Mutating a minibinder against a bacterial HTH merR-type domain-containing protein

The target is a bacterial HTH merR-type domain-containing protein, possibly one domain of it.

Target sequence: MPETGQNNHDRLEPIPNKRYFTIGEVARLCDLKTHVLRYWEQEFDQIAPVKRSNRRYYQRQDVLVIRQIRSLLHEQGYTISGARQWLSGEQAGDDSARYKQLVRQTITELEDILANLKSF

Starting binder sequence: SEERERLLIRKAEVGLQLESMIRTLKNLDRRMEEAEKAGDKKEQRRVLAMMKIKHAIFKKKKKILAKAVEELKAALQ

Folding the sequences together gives this model.
Amino acid sequence: MPETGQNNHDRLEPIPNKRYFTIGEVARLCDLKTHVLRYWEQEFDQIAPVKRSNRRYYQRQDVLVIRQIRSLLHEQGYTISGARQWLSGEQAGDDSARYKQLVRQTITELEDILANLKSF
Amino acid sequence: SEERERLLIRKAEVGLQLESMIRTLKNLDRRMEEAEKAGDKKEQRRVLAMMKIKHAIFKKKKKILAKAVEELKAALQ
């Protein structure tokens, strides 16, 4: 049997701490073929590479978005349409308002933990 | 003692992680507000996606760091 007690099989390389990534680097970091990545760029406007010196570069946030799309499509069984809906949500006001609230609640909780840390 | 020094270094590391996470989330909140004011729907979708991703990651990290803070509190008192 495989070793139990480990988070197995879906781990990807740590994303290096640098500003820009080439399409080959992103493909490797996301365990995808480059032609798949180019196709997803057309389907998901949350992937926003910049063009510099006739080359396409990706930022760290793009790598994170692509990894989420990979998880939705390949691990969670979403269709392209479903994954697009997940990333965009419902009407922007409803989903935006919910996640703004969740983010602000998390900020408050983290600030409370930090205050506790600083109290001793 | 050497153990106390190690615990204080860990405390500083935990603090830096919490501060970094707070800064990240505050930047996302600001970006969403700016995108909404500008009517920039494409940016709104990008920020919303990142909010969802970071919320999930940071919820797990928050739990781990909260436990680390309690352990440090007990060990350093």
């Amino acid at each position: 049997m495989p070793e139990t007690g480990q988070n197995n099989h879906d781990r990807l390389e740590p994303i290096p701490n640098k500003r820009y990534f080439t399409i080959g680097e992103v493909a490797r970091l996301c365990d995808l073929k480059t032609h798949v990545l180019r196709y997803w760029e057309q389907e998901f406007d949350q992937i926003a590479p910049v063009k510099r010196s006739n080359r396409r570069y990706y930022q760290r946030q793009d790598v994170l978005v692509i990894r989420q799309i990979r998880s939705l499509l390949h691990e969670q069984g979403y269709t392209i349409s479903g994954a697009r809906q997940w990333l965009s949500g419902e009407q922007a006001g409803d989903d935006s308002a919910r996640y703004k609230q969740l983010v602000r609640q998390t900020i408050t909780e983290l600030e409370d933990i930090l205050a506790n840390l600083k109290s001793f | 003692s050497e153990e106390r020094e190690r615990l204080l270094i860990r405390k500083a590391e935990v603090g830096l992680q919490l501060e970094s996470m707070i800064r990240t989330l505050k930047n996302l909140d600001r970006r969403m507000e700016e995108a909404e004011k500008a009517g920039d729907k494409k940016e709104q979708r990008r920020v919303l996606a990142m909010m969802k991703i970071k919320h999930a990651i940071f919820k797990k990290k928050k739990k781990i760091l909260a436990k680390a803070v309690e352990e440090l509190k007990a060990a350093l008192q």

Every structure and binding outcome here is a computed prediction, with no experimental measurement behind it.

Round 1 tests K62Y in the binder's second helix. K62 lies against target E109, L110 and I113 and forms a salt bridge with E109. The variant's predicted affinity is maintained. Tyrosine keeps touching E109 and I113 but loses L110 and the charge pair, while binder K52 gains a salt bridge to target D95. The changes may offset each other. The starting design remains the current lead.

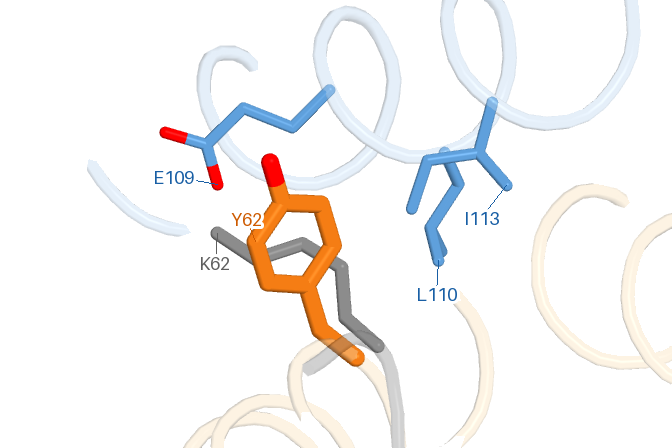
K62Y beside target E109, L110 and I113, with the old side chain gray, the new one orange and target residues blue. Only one of the repeated predictions is pictured each time, with dashes for its possible hydrogen bonds; a bond that most other predictions lack is treated as absent in the text.

Round 2 tries E19F in the first helix, where the glutamate touches target L114 and pairs with K118. The predicted binding outlook is likely neutral. Phenylalanine finds no lasting contact, which suggests the glutamate's interactions contribute little. The mutation is not kept.

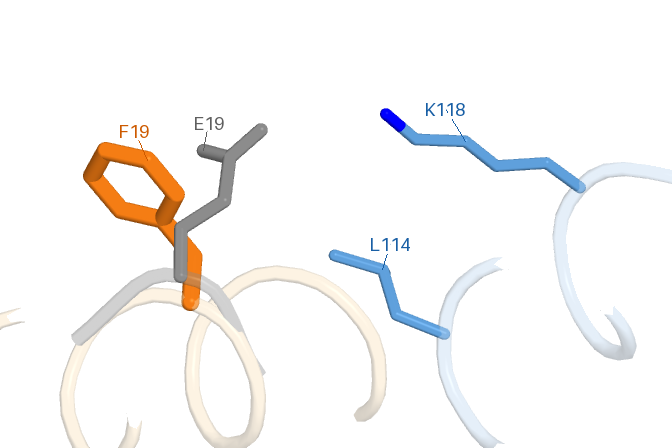
E19F with target L114 and K118.

Round 3 makes L48G, removing a second-helix side chain that rests against target D95 and Y99. Introducing it is predicted to leave binding intact. Glycine loses those contacts, but binder K52 gains a hydrogen bond to target Q91 and binder I53 reaches target W86, perhaps compensating. The lead keeps L48.

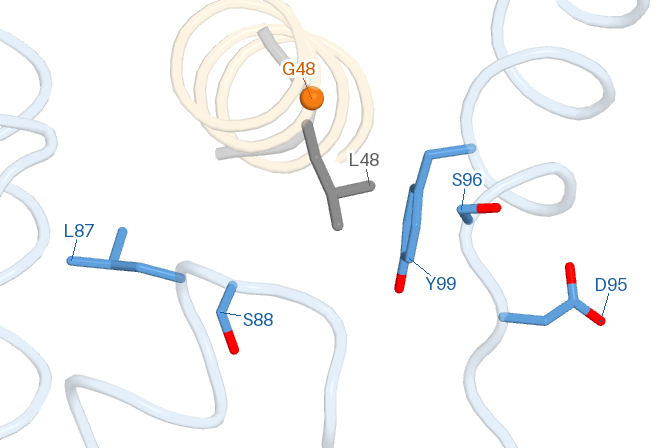
L48G with target L87, S88, D95, S96 and Y99.

Round 4 combines K54R and A66G in the second helix. K54 only grazes target L64, and A66 sits against target I113. From what the model says, the pair likely has no effect on binding. Arginine still just brushes L64, and glycine nearly loses I113. Elsewhere, binder K52 and I57 gain contacts while binder R45 and A49 lose some, apparently an even trade. Neither mutation is kept.

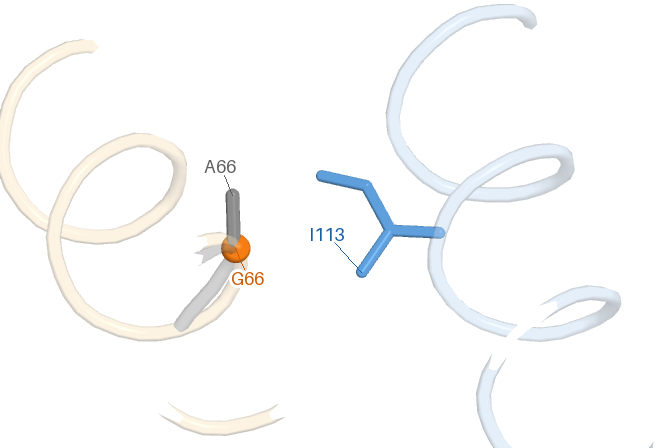
A66G near target I113, with the old binder laid onto the new pose.

Round 5 tests A66F, enlarging the alanine that meets target I113. Introduced into the binder, it gives a predicted affinity that is conserved. The ring touches the same isoleucine and finds no other partner. Together with the glycine variant, this suggests that size matters little here. A66 stays.

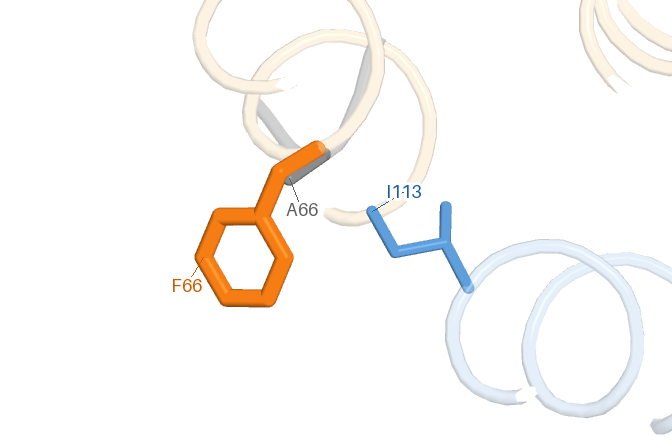
A66F beside target I113.

Round 6 pairs G15V in the first helix with E70F in the second. G15 scarcely reaches target L114 and L117, while E70 hydrogen-bonds to target N116. Think of the pair as neutral for predicted binding. Valine meets both leucines, but phenylalanine has no stable partner. Binder K11 loses its packing against target F120, and binder V69 and K73 lose their links to N116, possibly cancelling the new hydrophobic contact. The lead is unchanged.

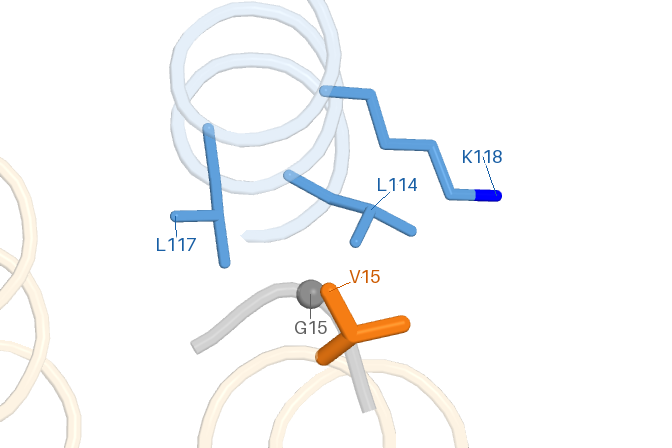
G15V with target L114, L117 and K118.

Round 7 reverses a first-helix charge with E36R. The glutamate hydrogen-bonds to target S96 and makes a salt bridge with target K100. The variant's computed affinity holds steady. Arginine puts a positive charge near K100, normally unfavorable, although binder K52 gains a salt bridge to target D95. Flexible, charged side chains may accommodate the mismatch. E36 is retained.

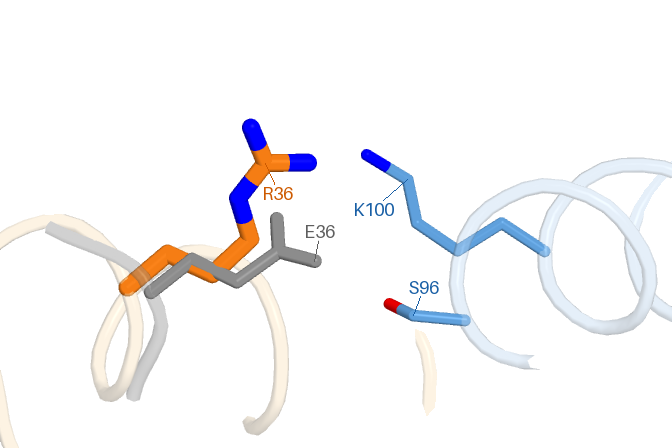
E36R with target S96 and K100.

Round 8 tries H55F, at a second-helix histidine that contacts target L102. The modelled outlook for binding is neutral. Phenylalanine keeps L102 and adds target Y99. A nonpolar ring suits these neighbors, but the added contact seems too minor to matter, and the lead stands.

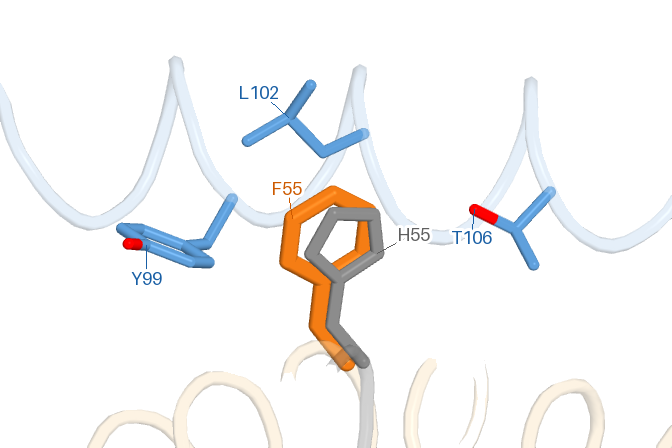
H55F with target Y99, L102 and T106.

Round 9 tests V69M. This second-helix valine nestles among target I113, N116, L117 and F120. Introducing methionine is expected to leave binding as it is. It touches the same residues, while binder E70 loses its hydrogen bond to N116. The largely hydrophobic patch seems adequately covered by valine, which stays.

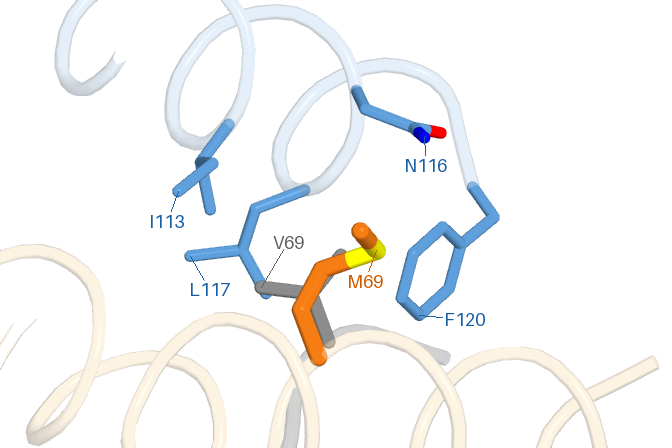
V69M among target I113, N116, L117 and F120.

Round 10 combines M32V and E70D. M32, in the first helix, lies along target K100, and E70 hydrogen-bonds to target N116. According to the model, binding is likely unaffected. Valine still reaches K100, but the shorter aspartate hardly meets N116. As in round 6, that hydrogen bond looks dispensable. Neither mutation is carried forward.

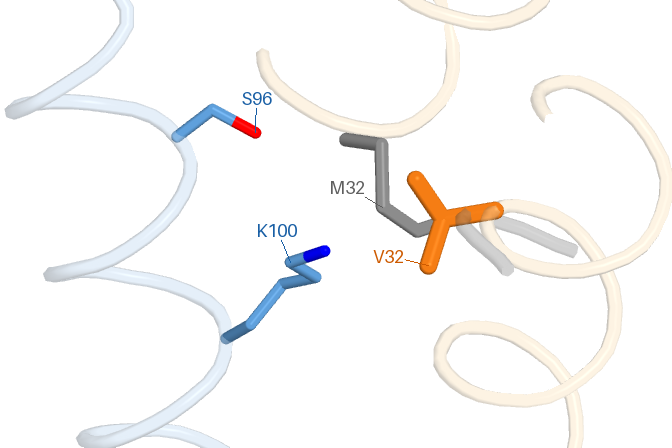
M32V with target S96 and K100.

Round 11 makes E36D, shortening the glutamate that engages target S96 and K100. In the binder, it gives a conserved predicted affinity. Aspartate keeps the K100 salt bridge but drops the S96 hydrogen bond. Since arginine is also tolerated, neither interaction seems essential. The lead is unchanged.

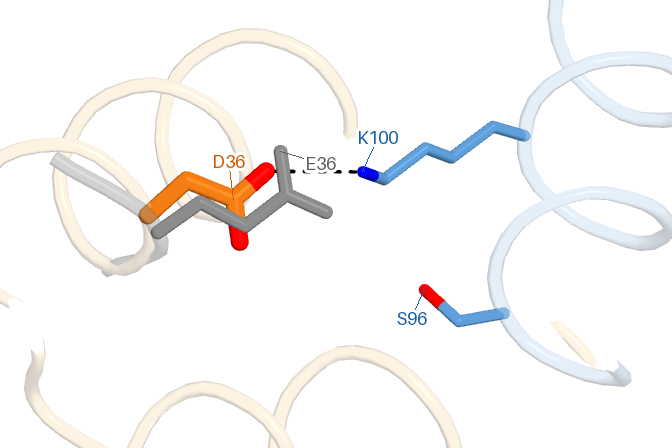
E36D with target S96 and K100.

Round 12 pairs G15I with E33Y, both in the first helix. G15 is at the fringe of target L114 and L117, and E33 forms a salt bridge with target R104. The pair counts as neutral for predicted binding. Isoleucine reaches L114, L117 and K118, while tyrosine holds no contact. Binder K11, V69 and K73 lose the same interactions as with G15V, so bulk at position 15 may nudge this end of the interface apart. Neither is kept.

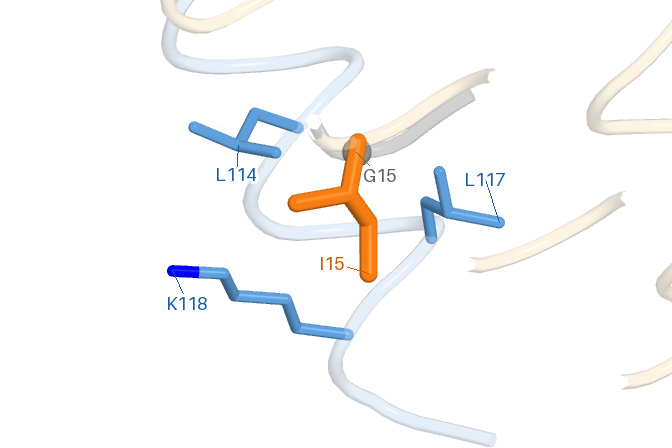
G15I with target L114, L117 and K118.

Round 13 tests L25A in the first helix, where leucine presses against target V103, T106 and I107. The variant's predicted affinity increases. Alanine retains only I107, and binder E19 loses its salt bridge to target K118, but binder F58 now meets T106. Removing the leucine may give that ring room to settle against the target helix. The L25A design becomes the current lead.

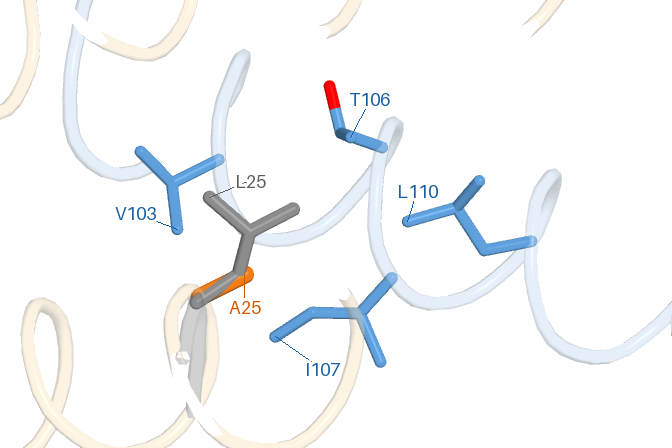
L25A with target V103, T106, I107 and L110.

Round 14 tries V69I on this lead, again at the valine facing target I113, N116, L117 and F120. The predicted binding outlook is likely neutral. Isoleucine keeps the hydrophobic partners but not N116, and binder A66 and K73 lose contacts with I113 and N116, respectively. As with methionine, extra bulk appears to buy nothing. V69 stays.

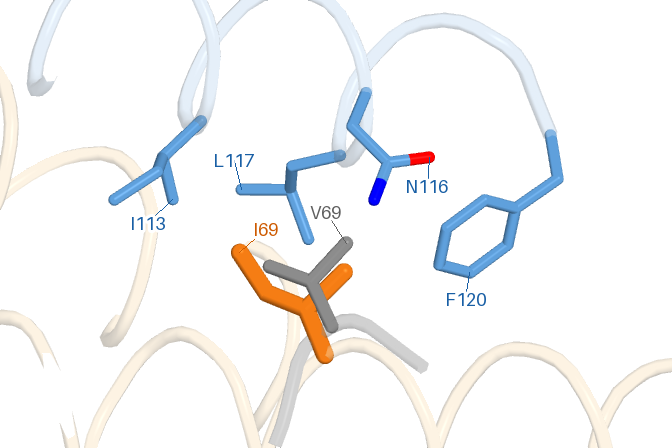
V69I among target I113, N116, L117 and F120.

Round 15 makes A49L in the second helix, where alanine touches target L87. Introducing it is predicted to raise binding. Leucine keeps L87 and extends to target Q46, plausibly filling space that alanine leaves open. Other contacts shift too: binder E19 regains its salt bridge to target K118, while binder R31 and E33 lose their polar links to target Q61 and R104. A49L joins L25A in the current lead.

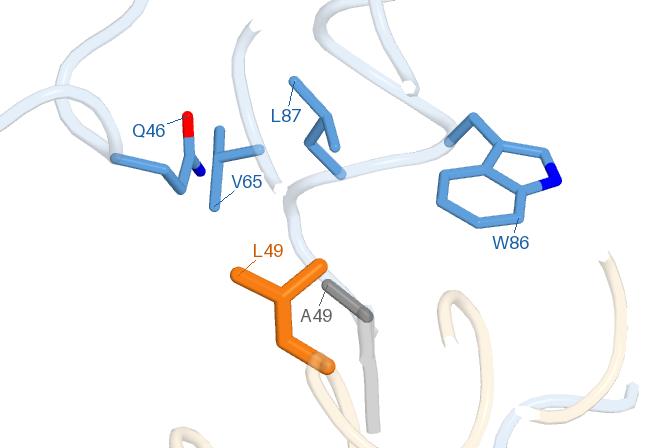
A49L with target Q46, V65, W86 and L87.

Round 16 tests H55Y, returning to the histidine against target L102. From what the model says, it likely has no effect on binding. Tyrosine adds target Y99, just as phenylalanine does, and binder E33 recovers its salt bridge to target R104. The site seems to accept these rings about equally. H55 stays.

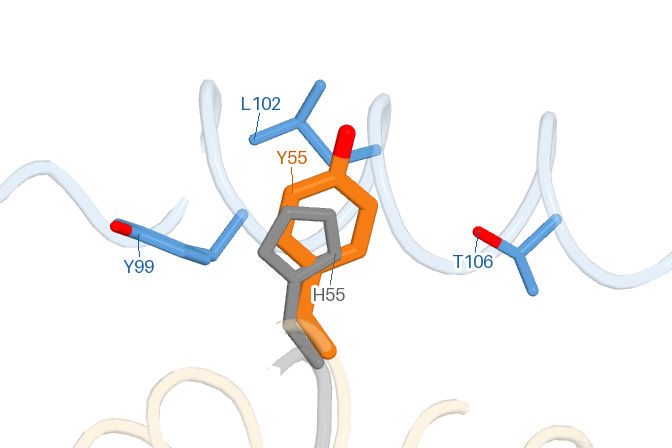
H55Y with target Y99, L102 and T106.

Round 17 tries K73M near the end of the second helix. The lysine hydrogen-bonds to target N116 and lies against target F120. Introduced into the binder, methionine gives an unchanged computed affinity. It preserves the F120 contact, but the hydrogen bonds from binder positions 70 and 73 to N116 both disappear, further suggesting they matter little. The lead keeps K73.

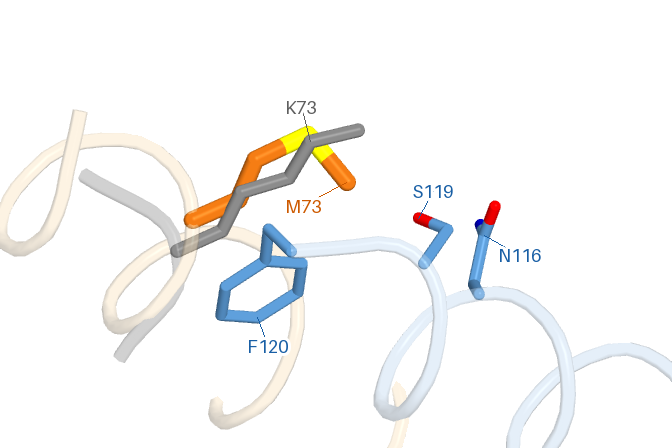
K73M with target N116, S119 and F120.

Round 18 makes A56P in the middle of the second helix, at an alanine with no persistent target contact. Think of it as an upgrade to predicted binding. Proline has no lasting contact either. Binder I22 gains target L114, while binder M32 and L48 lose target S96 and D94, and these shifts do not explain the result. Proline often bends a helix, so a change of shape is possible but unproven. A56P enters the current lead.

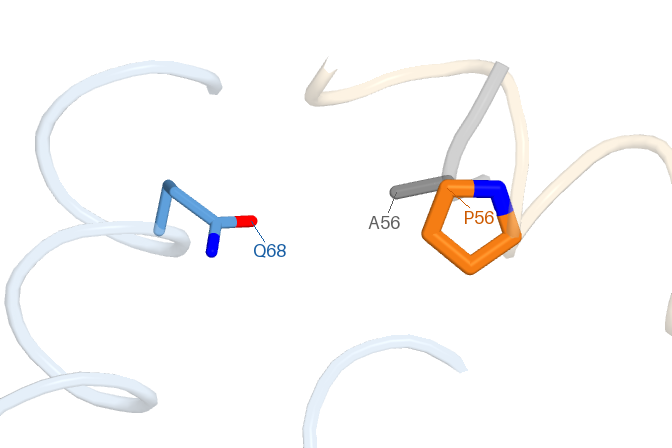
A56P near target Q68.

Round 19 combines K26R in the first helix with K54L in the second. K26 touches target I107 and pairs with E111, while K54 only skims target L64. The variant's predicted affinity increases. Arginine preserves the lysine's interactions, leucine now rests against L64, and binder L48 regains target D94. The new hydrophobic contact is a plausible cause, but neither mutation is tested alone, so the credit belongs to the pair. Both are kept.

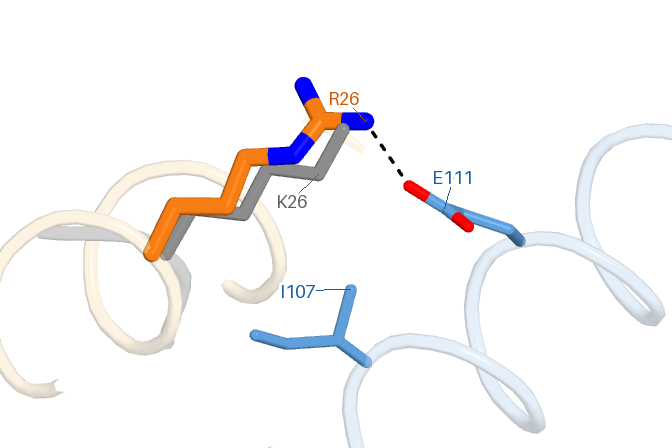
K26R with target I107 and E111.

The best design carries L25A, K26R, A49L, K54L and A56P. It is predicted to bind far better than the start, and its modelled interface is confident.

Final binder sequence: SEERERLLIRKAEVGLQLESMIRTARNLDRRMEEAEKAGDKKEQRRVLLMMKILHPIFKKKKKILAKAVEELKAALQ

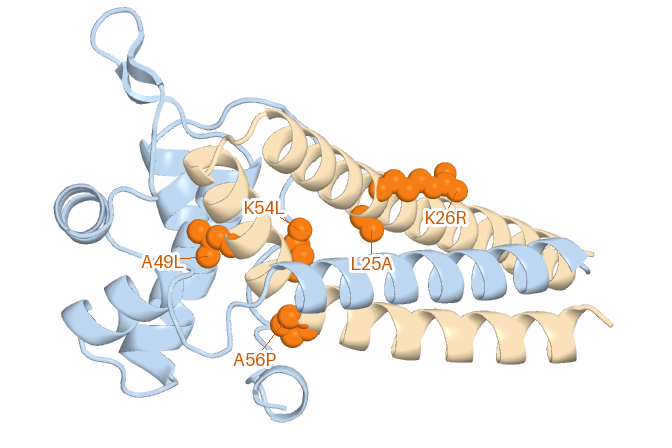
The final complex, with the target pale blue, the binder pale orange and side chains that differ from the start as orange spheres.

The predictions favor a long, mostly hydrophobic interface along the target helix from Y99 to F120. Binder V14, L18, M21, I22, M51, V69, L72 and L76 supply nonpolar contacts there, though of these only V69 is varied. Fit appears to matter more than bulk: a small residue is favored at binder position 25, facing target I107, probably leaving room for binder F58 against target T106.

At the neighboring target patch of Q46, L64, W86 and L87, the predictions favor aliphatic side chains: leucine at binder position 49, alongside I53, and leucine at 54 when paired with arginine at 26. Proline at 56 is favored for unclear reasons and should not be taken as a general rule for helices.

Charge pairs border the modelled interface, including binder R26 with target E111, binder D29 with target R104 and binder K52 with target D94. Those disrupted at binder positions 19, 33, 36 and 62 seem individually dispensable, as do the hydrogen bonds to target N116. No round is predicted to weaken binding, so the cautions are mild. Avoid crowding position 25, and do not count on larger side chains at binder positions 15, 55, 66 or 69, or on aromatic replacements for charged residues, since the variants tried bring no predicted gain.